# Editing a minibinder against an arthropod NTF2-related export protein

Our target was an NTF2-related export protein from an arthropod: MALNPSYEAIGKGFVQQYYALFDDPAQRPNLINMYNTESSFMTFEGLQIQGAIKIMEKLTSLSFQKINRIITAIDSQPMFDGGVLINVLGRLQADEDPPHAFSQTFVLKPLGQSFFCQHDIFRLGIHDTI

Our starting point was a minibinder of 66 residues: GEEESDLEMSDEEYILVAQALFGLSEEEAKKILEEAMKEVKEPKSAKEFLKKFYSLLFKYKAKRNQ

Predicted structure:
């Protein structure tokens, strides 16, 4: 059994780290270091994107300058490979847009002495009828 | 609480995160945490402390990885 007993702290820390980079446009490009060049997979509002380079192209195409984010829940689960499954709920207000509920799911995989984000699913929760 | 401060982490959690996410030894993680605490003596919020802590971790990681 390779379950990581620290999955709650790792999940919480990753989410805080991720949004610290994302919510600052000067730091947002550094998110590339959290993804794997070949294997990371993102679904962003239904659009499927593979590989750190294409994922970062998507994220840098978002023109958000000011983000007000409220995280209301972070749920983490250990995985048998030592990874961590993370689900995030909250509200997101970008620039002059109205605030929206969001959800985001991350799957972290061990890599050497650290983790990378292998899966990333982002949804705004206001119109998901698909 | 009046803020979203419930996202704060204990010292032990900060040390664990530095080890697990940044590959530091326990000793290195403790020193980074200690440095952050000295630089942010009276944080106005958990967010202020987090920004400093992660800033130090990113600088350390960048220096170590060339």
């Amino acid at each position: 059994m390779a379950l990581n007993p620290s999955y709650e702290a790792i999940g919480k820390g990753f989410v805080q780290q991720y949004y610290a980079l994302f919510d600052d446009p000067a730091q947002r490009p550094n998110l590339i270091n959290m993804y794997n060049t070949e294997s990371s997979f993102m679904t962003f509002e239904g659009l499927q994107i593979q590989g750190a380079i294409k994922i970062m192209e998507k994220l840098t195409s978002l023109s958000f300058q000011k983000i007000n984010r409220i995280i209301t829940a972070i749920d983490s689960q250990p995985m048998f490979d030592g990874g961590v499954l993370i689900n995030v709920l909250g509200r997101l207000q970008a620039d002059e847009d109205p605030p929206h509920a969001f959800s985001q799911t991350f799957v972290l995989k061990p890599l050497g002495q650290s983790f990378f984000c292998q899966h990333d699913i982002f949804r705004l929760g206001i119109h998901d009828t698909i | 609480g009046e803020e979203e401060s419930d996202l704060e982490m204990s010292d032990e959690e900060y040390i664990l995160v530095a080890q697990a996410l940044f590959g530091l030894s326990e000793e290195e993680a403790k020193k980074i945490l200690e440095e952050a605490m000295k630089e942010v003596k009276e944080p106005k919020s958990a967010k202020e402390f987090l920004k400093k802590f992660y800033s130090l971790l990113f600088k350390y990681k960048a220096k170590r990885n060339q």

The site lay along a target helix running through Ala9, Lys12, Gly13, Phe14, Gln16, Gln17 and Ala20. Nearby strands contributed Arg69 to Ile74, along with Ser114 and Phe115. Every structure and binding effect here was computed; none was measured. A script chose the edits and applied them to the best design so far, which I'll call the incumbent.

1. Together, p.Ala20Arg and p.Phe22Tyr were expected to weaken binding. Both sat in the binder's second helix, one adding a long, charged side chain and the other a hydroxyl. Neither the starting design nor this variant could be placed reliably on the target, so no contacts explained the decline.

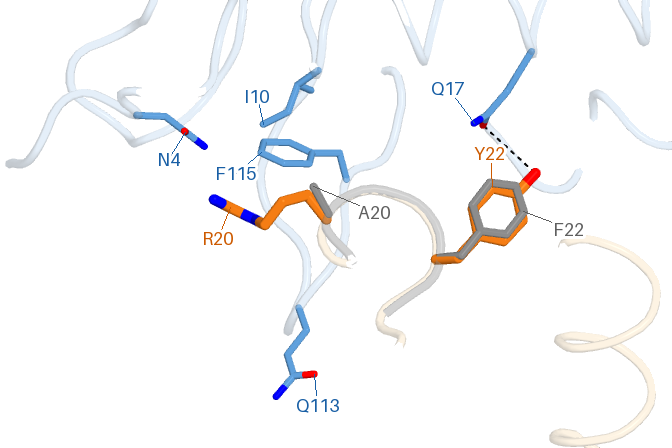
Edits p.Ala20Arg and p.Phe22Tyr, with old side chains gray, new ones orange, and target residues including Ile10, Gln17 and Phe115 blue. Dashes in these pictures mark polar contacts in a single prediction; the discussion ignores those that don't recur across predictions.

2. The p.Leu21His variant was thought to leave the binder less able to bind the target. It exchanged a hydrophobic side chain in the second helix for a polar ring. That may have removed useful nonpolar surface, but the binder's placement was uncertain both before and after.

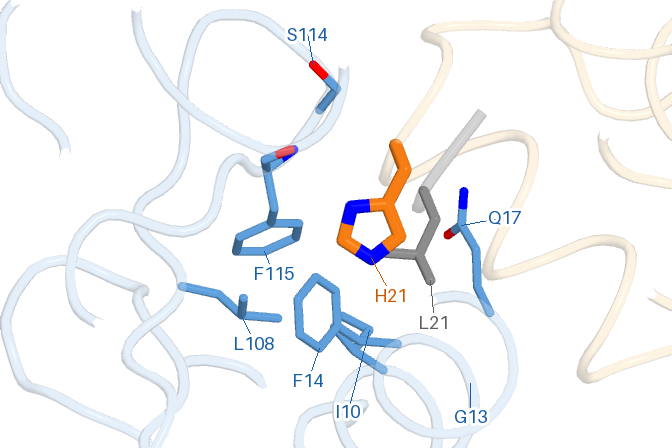
Edit p.Leu21His, with target residues including Gly13, Phe14 and Phe115.

3. Now, when it came to p.Phe22Tyr alone, predicted binding stayed about where it was. Adding a hydroxyl to the ring produced no dependable docking arrangement, and the starting design remained the incumbent. This suggested that the first variant had suffered from its arginine, alone or in combination with the tyrosine.

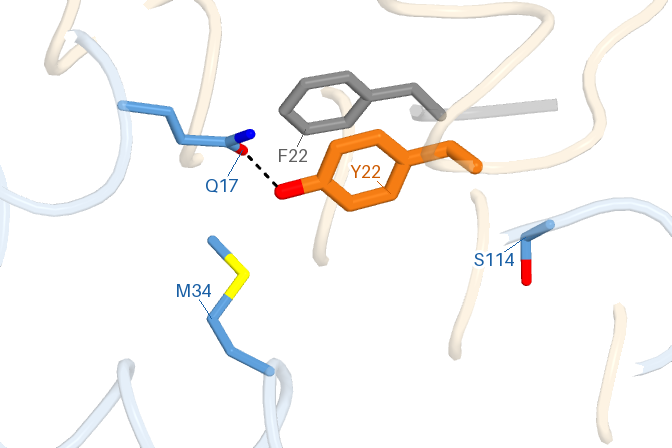
Edit p.Phe22Tyr, with target Gln17, Met34 and Ser114.

4. The p.Leu16Met variant's engagement with the target likely faded, according to the prediction. Methionine kept this second-helix position hydrophobic while making it more flexible. With neither complex clearly defined, I couldn't trace the loss to any contact.

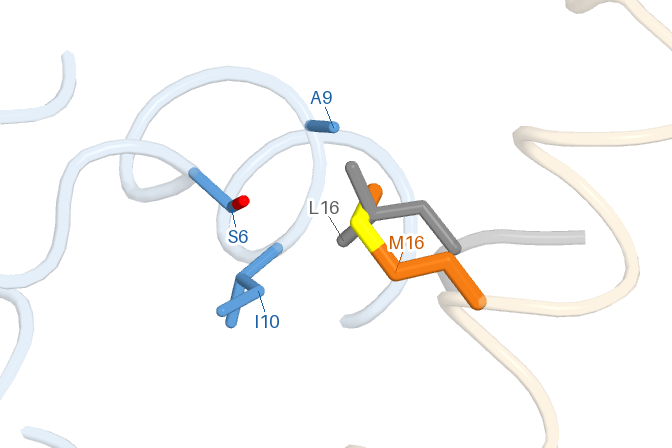
Edit p.Leu16Met, with target Ser6, Ala9 and Ile10.

5. For p.Phe22Asn, the computed binding outlook was strongly positive. The binder now took up a well-defined position, with its Asn22 hydrogen-bonded to target Gln17. A small amide, able both to donate and to accept hydrogen bonds, plausibly suited that polar neighbor better than the bulky ring of phenylalanine or tyrosine. This variant became the incumbent.

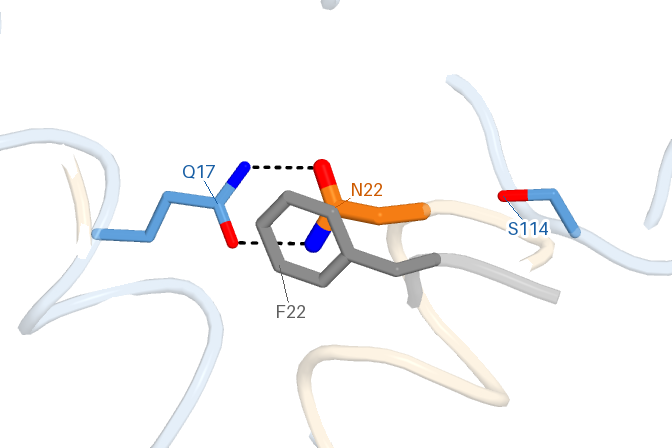
Edit p.Phe22Asn, with target Gln17 and Ser114.

6. The p.Leu21Asn variant's modelled grip on the target was far looser than before. Binder Leu21 had nestled against target Phe14 and Phe115, while its backbone hydrogen-bonded to target Ser114. With asparagine there, the binder no longer docked convincingly. Histidine had also fared poorly here, so I inferred that this aromatic patch preferred a hydrophobic partner.

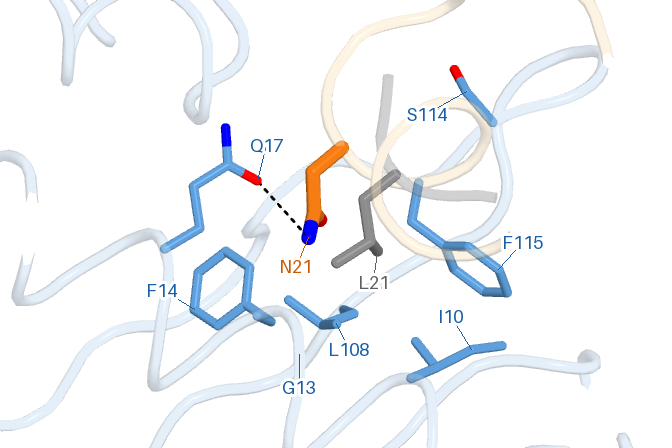
Edit p.Leu21Asn, with target residues including Phe14, Ser114 and Phe115.

7. The pair p.Asp6Ala and p.Leu50Ile was expected to improve binding greatly, and both edits were carried forward. In the binder's first helix, Asp6 had grazed target Lys12; Ala6 also brushed target Thr72, Ala73 and Ile74. In its fourth helix, Ile50 rested against target Gln16, as leucine had. Elsewhere, binder Tyr54 gained a hydrogen bond to the backbone of target Gly13, and binder Met9 met target Lys12. Binder Glu13 gave up its salt bridge to that lysine and replaced binder Leu16 against target Ala9. The interface seemed to have resettled, though this comparison couldn't divide the credit.

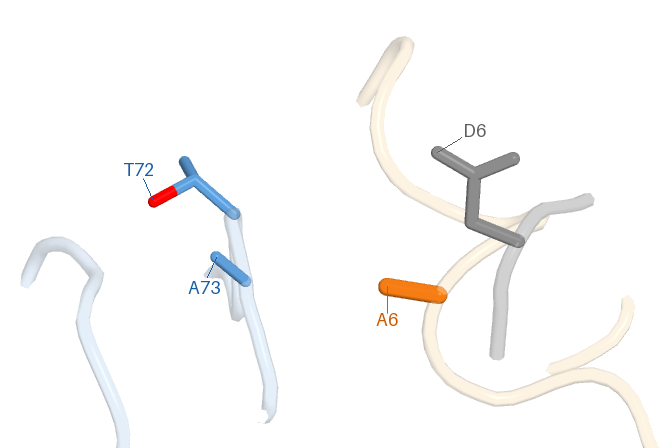
Edit p.Asp6Ala, with target Thr72 and Ala73 and the old binder laid onto the new pose.

8. The p.Asn22Phe variant was thought to leave the binder less able to bind. The restored phenylalanine still leaned on target Gln17, but it couldn't supply asparagine's hydrogen bond, and binder Tyr54 lost contact with target Ala20. The salt bridge from binder Glu13 to target Lys12 returned without making up the difference. This reversal supported the case for a small polar residue at position 22.

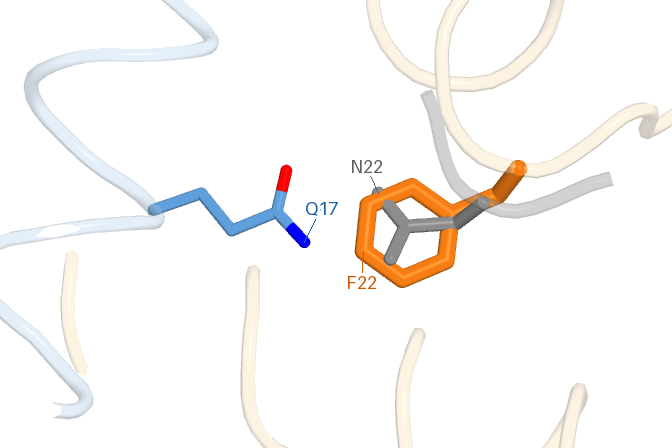
Edit p.Asn22Phe, with target Gln17.

9. When it came to p.Glu3Val with p.Glu8Arg, predicted binding got much worse. Glu3, in the binder's first helix, had lain against target Ile71, and Glu8, in the following loop, had used its backbone to hydrogen-bond to target Lys12. Neither replacement kept a lasting contact. The binder's amino-terminal end appeared to have loosened, but either edit could have been responsible.

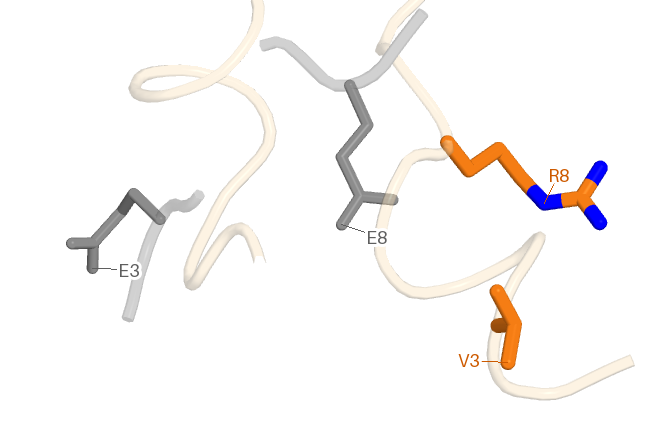
Edits p.Glu3Val and p.Glu8Arg, with the old binder laid onto the new pose and no target residue near enough to draw.

10. The p.Tyr54His variant's predicted engagement remained about steady, so the incumbent kept its tyrosine. From the binder's fourth helix, Tyr54 had hydrogen-bonded to target Gln16 and the Gly13 backbone while lying across target Gln16, Gln17 and Ala20. Histidine lost the Gly13 and Ala20 contacts but kept the Gln16 bond and the packing against both glutamines. A smaller polar ring apparently sufficed, perhaps helped by new contacts from binder Leu16 and Val17.

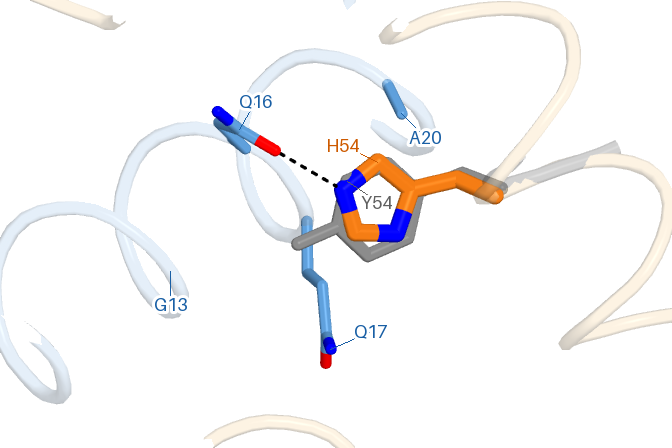
Edit p.Tyr54His, with target Gly13, Gln16, Gln17 and Ala20.

11. For p.Val17Phe, the computed binding outlook was strongly negative. Val17, in the binder's second helix, had sat against target Gly13, and with phenylalanine the complex became ill-defined. Because glycine has no side chain, it lets a neighboring helix come very close. A large ring probably couldn't fit into so narrow a space.

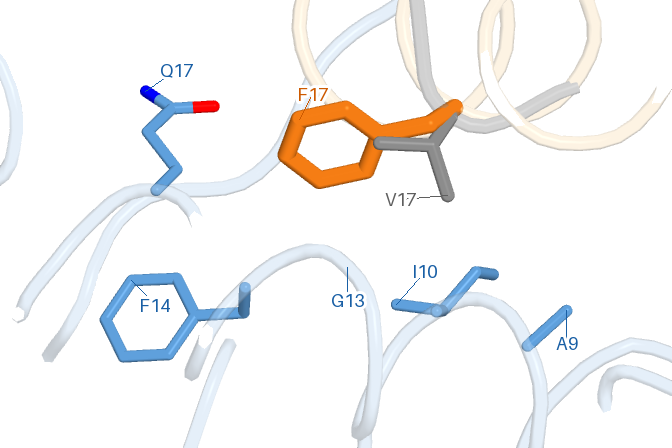
Edit p.Val17Phe, with target residues including Ile10, Gly13 and Phe14.

12. The p.Glu8Arg variant's modelled grip was tighter than before, and it became the incumbent. Binder Arg8 kept the backbone hydrogen bond to target Lys12, while binder Glu3 gained a bond to the backbone of target Ile71. No arginine side-chain contact explained the gain; perhaps the positive charge eased repulsion within this acidic stretch of the binder. The result also implicated p.Glu3Val, alone or in combination, in the ninth variant's decline.

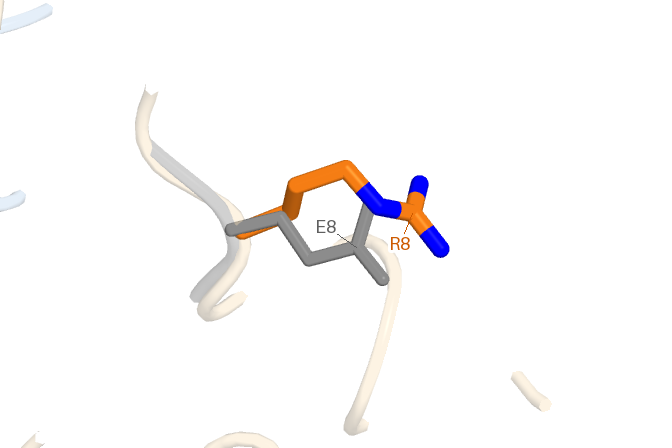
Edit p.Glu8Arg, with no target residue near enough to draw.

13. Together, p.Ala6Tyr and p.Tyr54Phe were expected to weaken binding. Where binder Ala6 had only skimmed the surface, Tyr6 hydrogen-bonded to target Asp23 and the Tyr19 backbone and pressed against target Tyr19, Ala20 and Ile71. The binder shifted, pairing its Ser5 backbone with that of target Ile71 while its Glu3 let go of the strand. Binder Phe54 lacked both of tyrosine's hydrogen bonds and retained only the contact with target Gln17. The new interactions apparently didn't repay what had been lost.

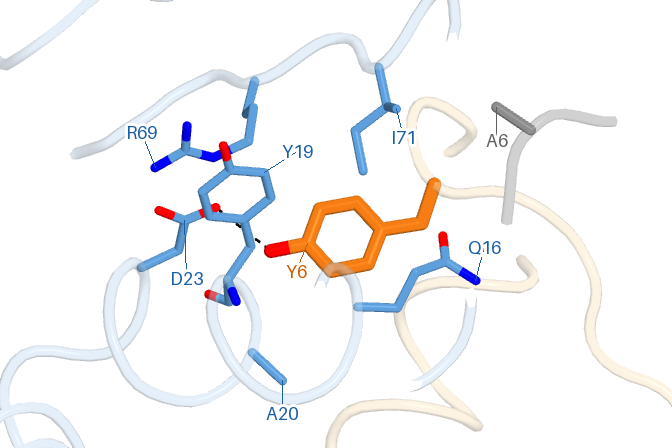
Edit p.Ala6Tyr, with target residues including Tyr19, Asp23 and Ile71 and the old binder laid onto the new pose.

14. The p.Ile50Leu variant was thought to leave the binder far less able to bind. Both isomers touched target Gln16, but with leucine, binder Tyr54 lost its hydrogen bond to that glutamine, and binder Glu3 lost its bond to target Ile71. Isoleucine branches closer to the backbone, and that shape may have kept the surrounding groups aligned. This reversal suggested that Ile50 had contributed to the seventh variant's gain.

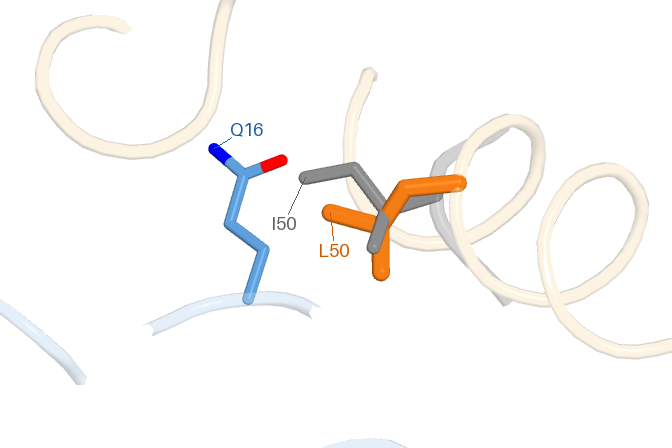
Edit p.Ile50Leu, with target Gln16.

15. Now, with p.Tyr54Phe alone, predicted binding got much worse. The ring still covered target Gln16, Gln17 and Ala20, but without the hydroxyl, the hydrogen bonds to target Gly13 and Gln16 disappeared. Binder Glu3, Glu13 and Phe58 also lost contacts, although Glu13 regained its salt bridge. Recall that histidine had held steady without the Gly13 bond. The bond to target Gln16 therefore looked like the more important one.

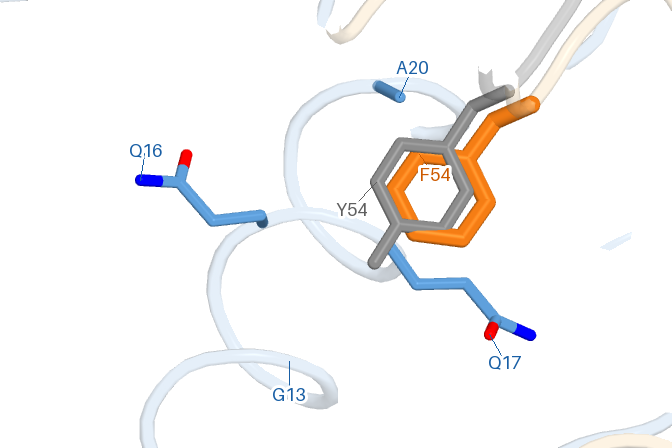
Edit p.Tyr54Phe, with target Gly13, Gln16, Gln17 and Ala20.

16. With p.Glu2Ser and p.Met9Phe, modelled engagement faded sharply. Binder position 2 made only glancing contact with target Ile71 and Thr72 either way. In the binder's loop, Phe9 kept methionine's contacts with target Lys12 and Gly13 and added Ala9 and Gln16. However, binder Glu13 parted from target Ala9, and binder Phe58 from target Ala20. The rigid ring may have disturbed the fit, but neither edit was tested alone.

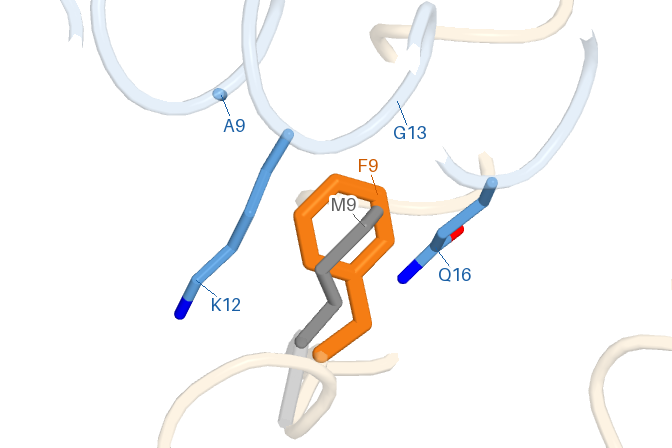
Edit p.Met9Phe, with target Ala9, Lys12, Gly13 and Gln16.

17. For p.Glu48Ala, the computed binding outlook was strongly negative. Glu48, in the binder's fourth helix, had made no consistent contact with the target, yet the alanine variant couldn't be positioned with confidence. The contacts didn't explain this, although the glutamate might have supported the binder's own fold.

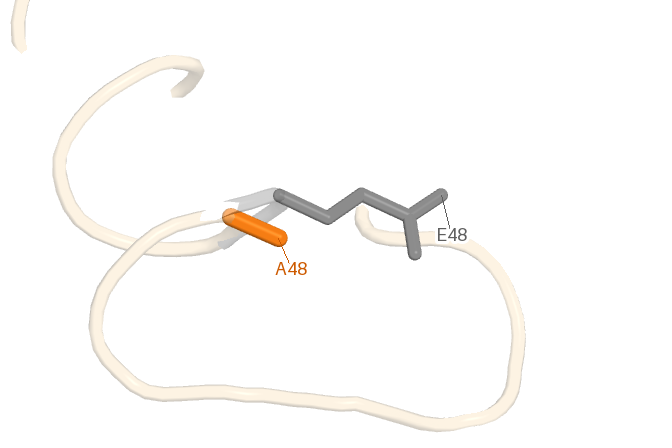
Edit p.Glu48Ala, with the variant laid onto the earlier design's pose and no target residue near enough to draw.

The best design overall was the twelfth variant, which carried p.Asp6Ala, p.Glu8Arg, p.Phe22Asn and p.Leu50Ile and was predicted to bind far better than the start: GEEESALRMSDEEYILVAQALNGLSEEEAKKILEEAMKEVKEPKSAKEFIKKFYSLLFKYKAKRNQ

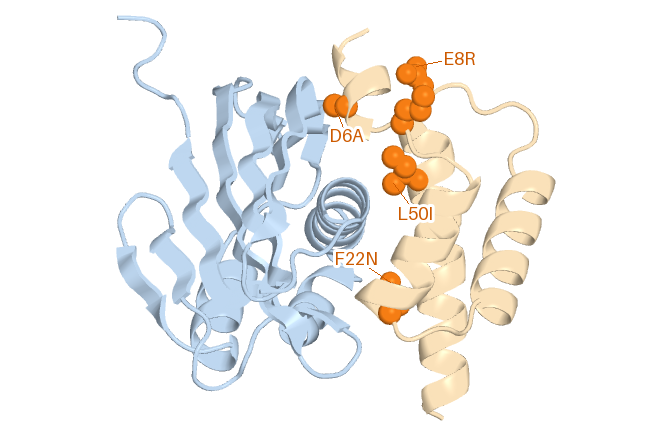
The final complex, with the target pale blue, the binder pale orange, and side chains that differ from the start as orange spheres.

So what did this target want from a binder? Along the binder's second helix, the predictions favored a compact Val17 against target Gly13, a hydrophobic Leu21 against target Phe14 and Phe115, and a small, hydrogen-bonding Asn22 beside target Gln17. Binder Ala20 sat alongside them, against target Ile10.

On the binder's fourth helix, they favored isoleucine at 50 and a polar ring at 54, either tyrosine or histidine, both meeting target Gln16. Binder Phe58, never edited, extended that surface to target Ala20 and Leu21. Near the binder's amino terminus, they favored arginine at 8 and keeping Glu3 against the target's Ile70 and Ile71.

The predictions argued against bulk at binder position 17, polar residues at 21, aromatic rings at 22, leucine at 50, phenylalanine at 54 and alanine at 48. Larger residues at 6, 9 and 20 were also suspect, though each had been tried only alongside another edit. Overall, they favored a close fit along the target helix, with hydrogen-bonding partners for its Gln16 and Gln17.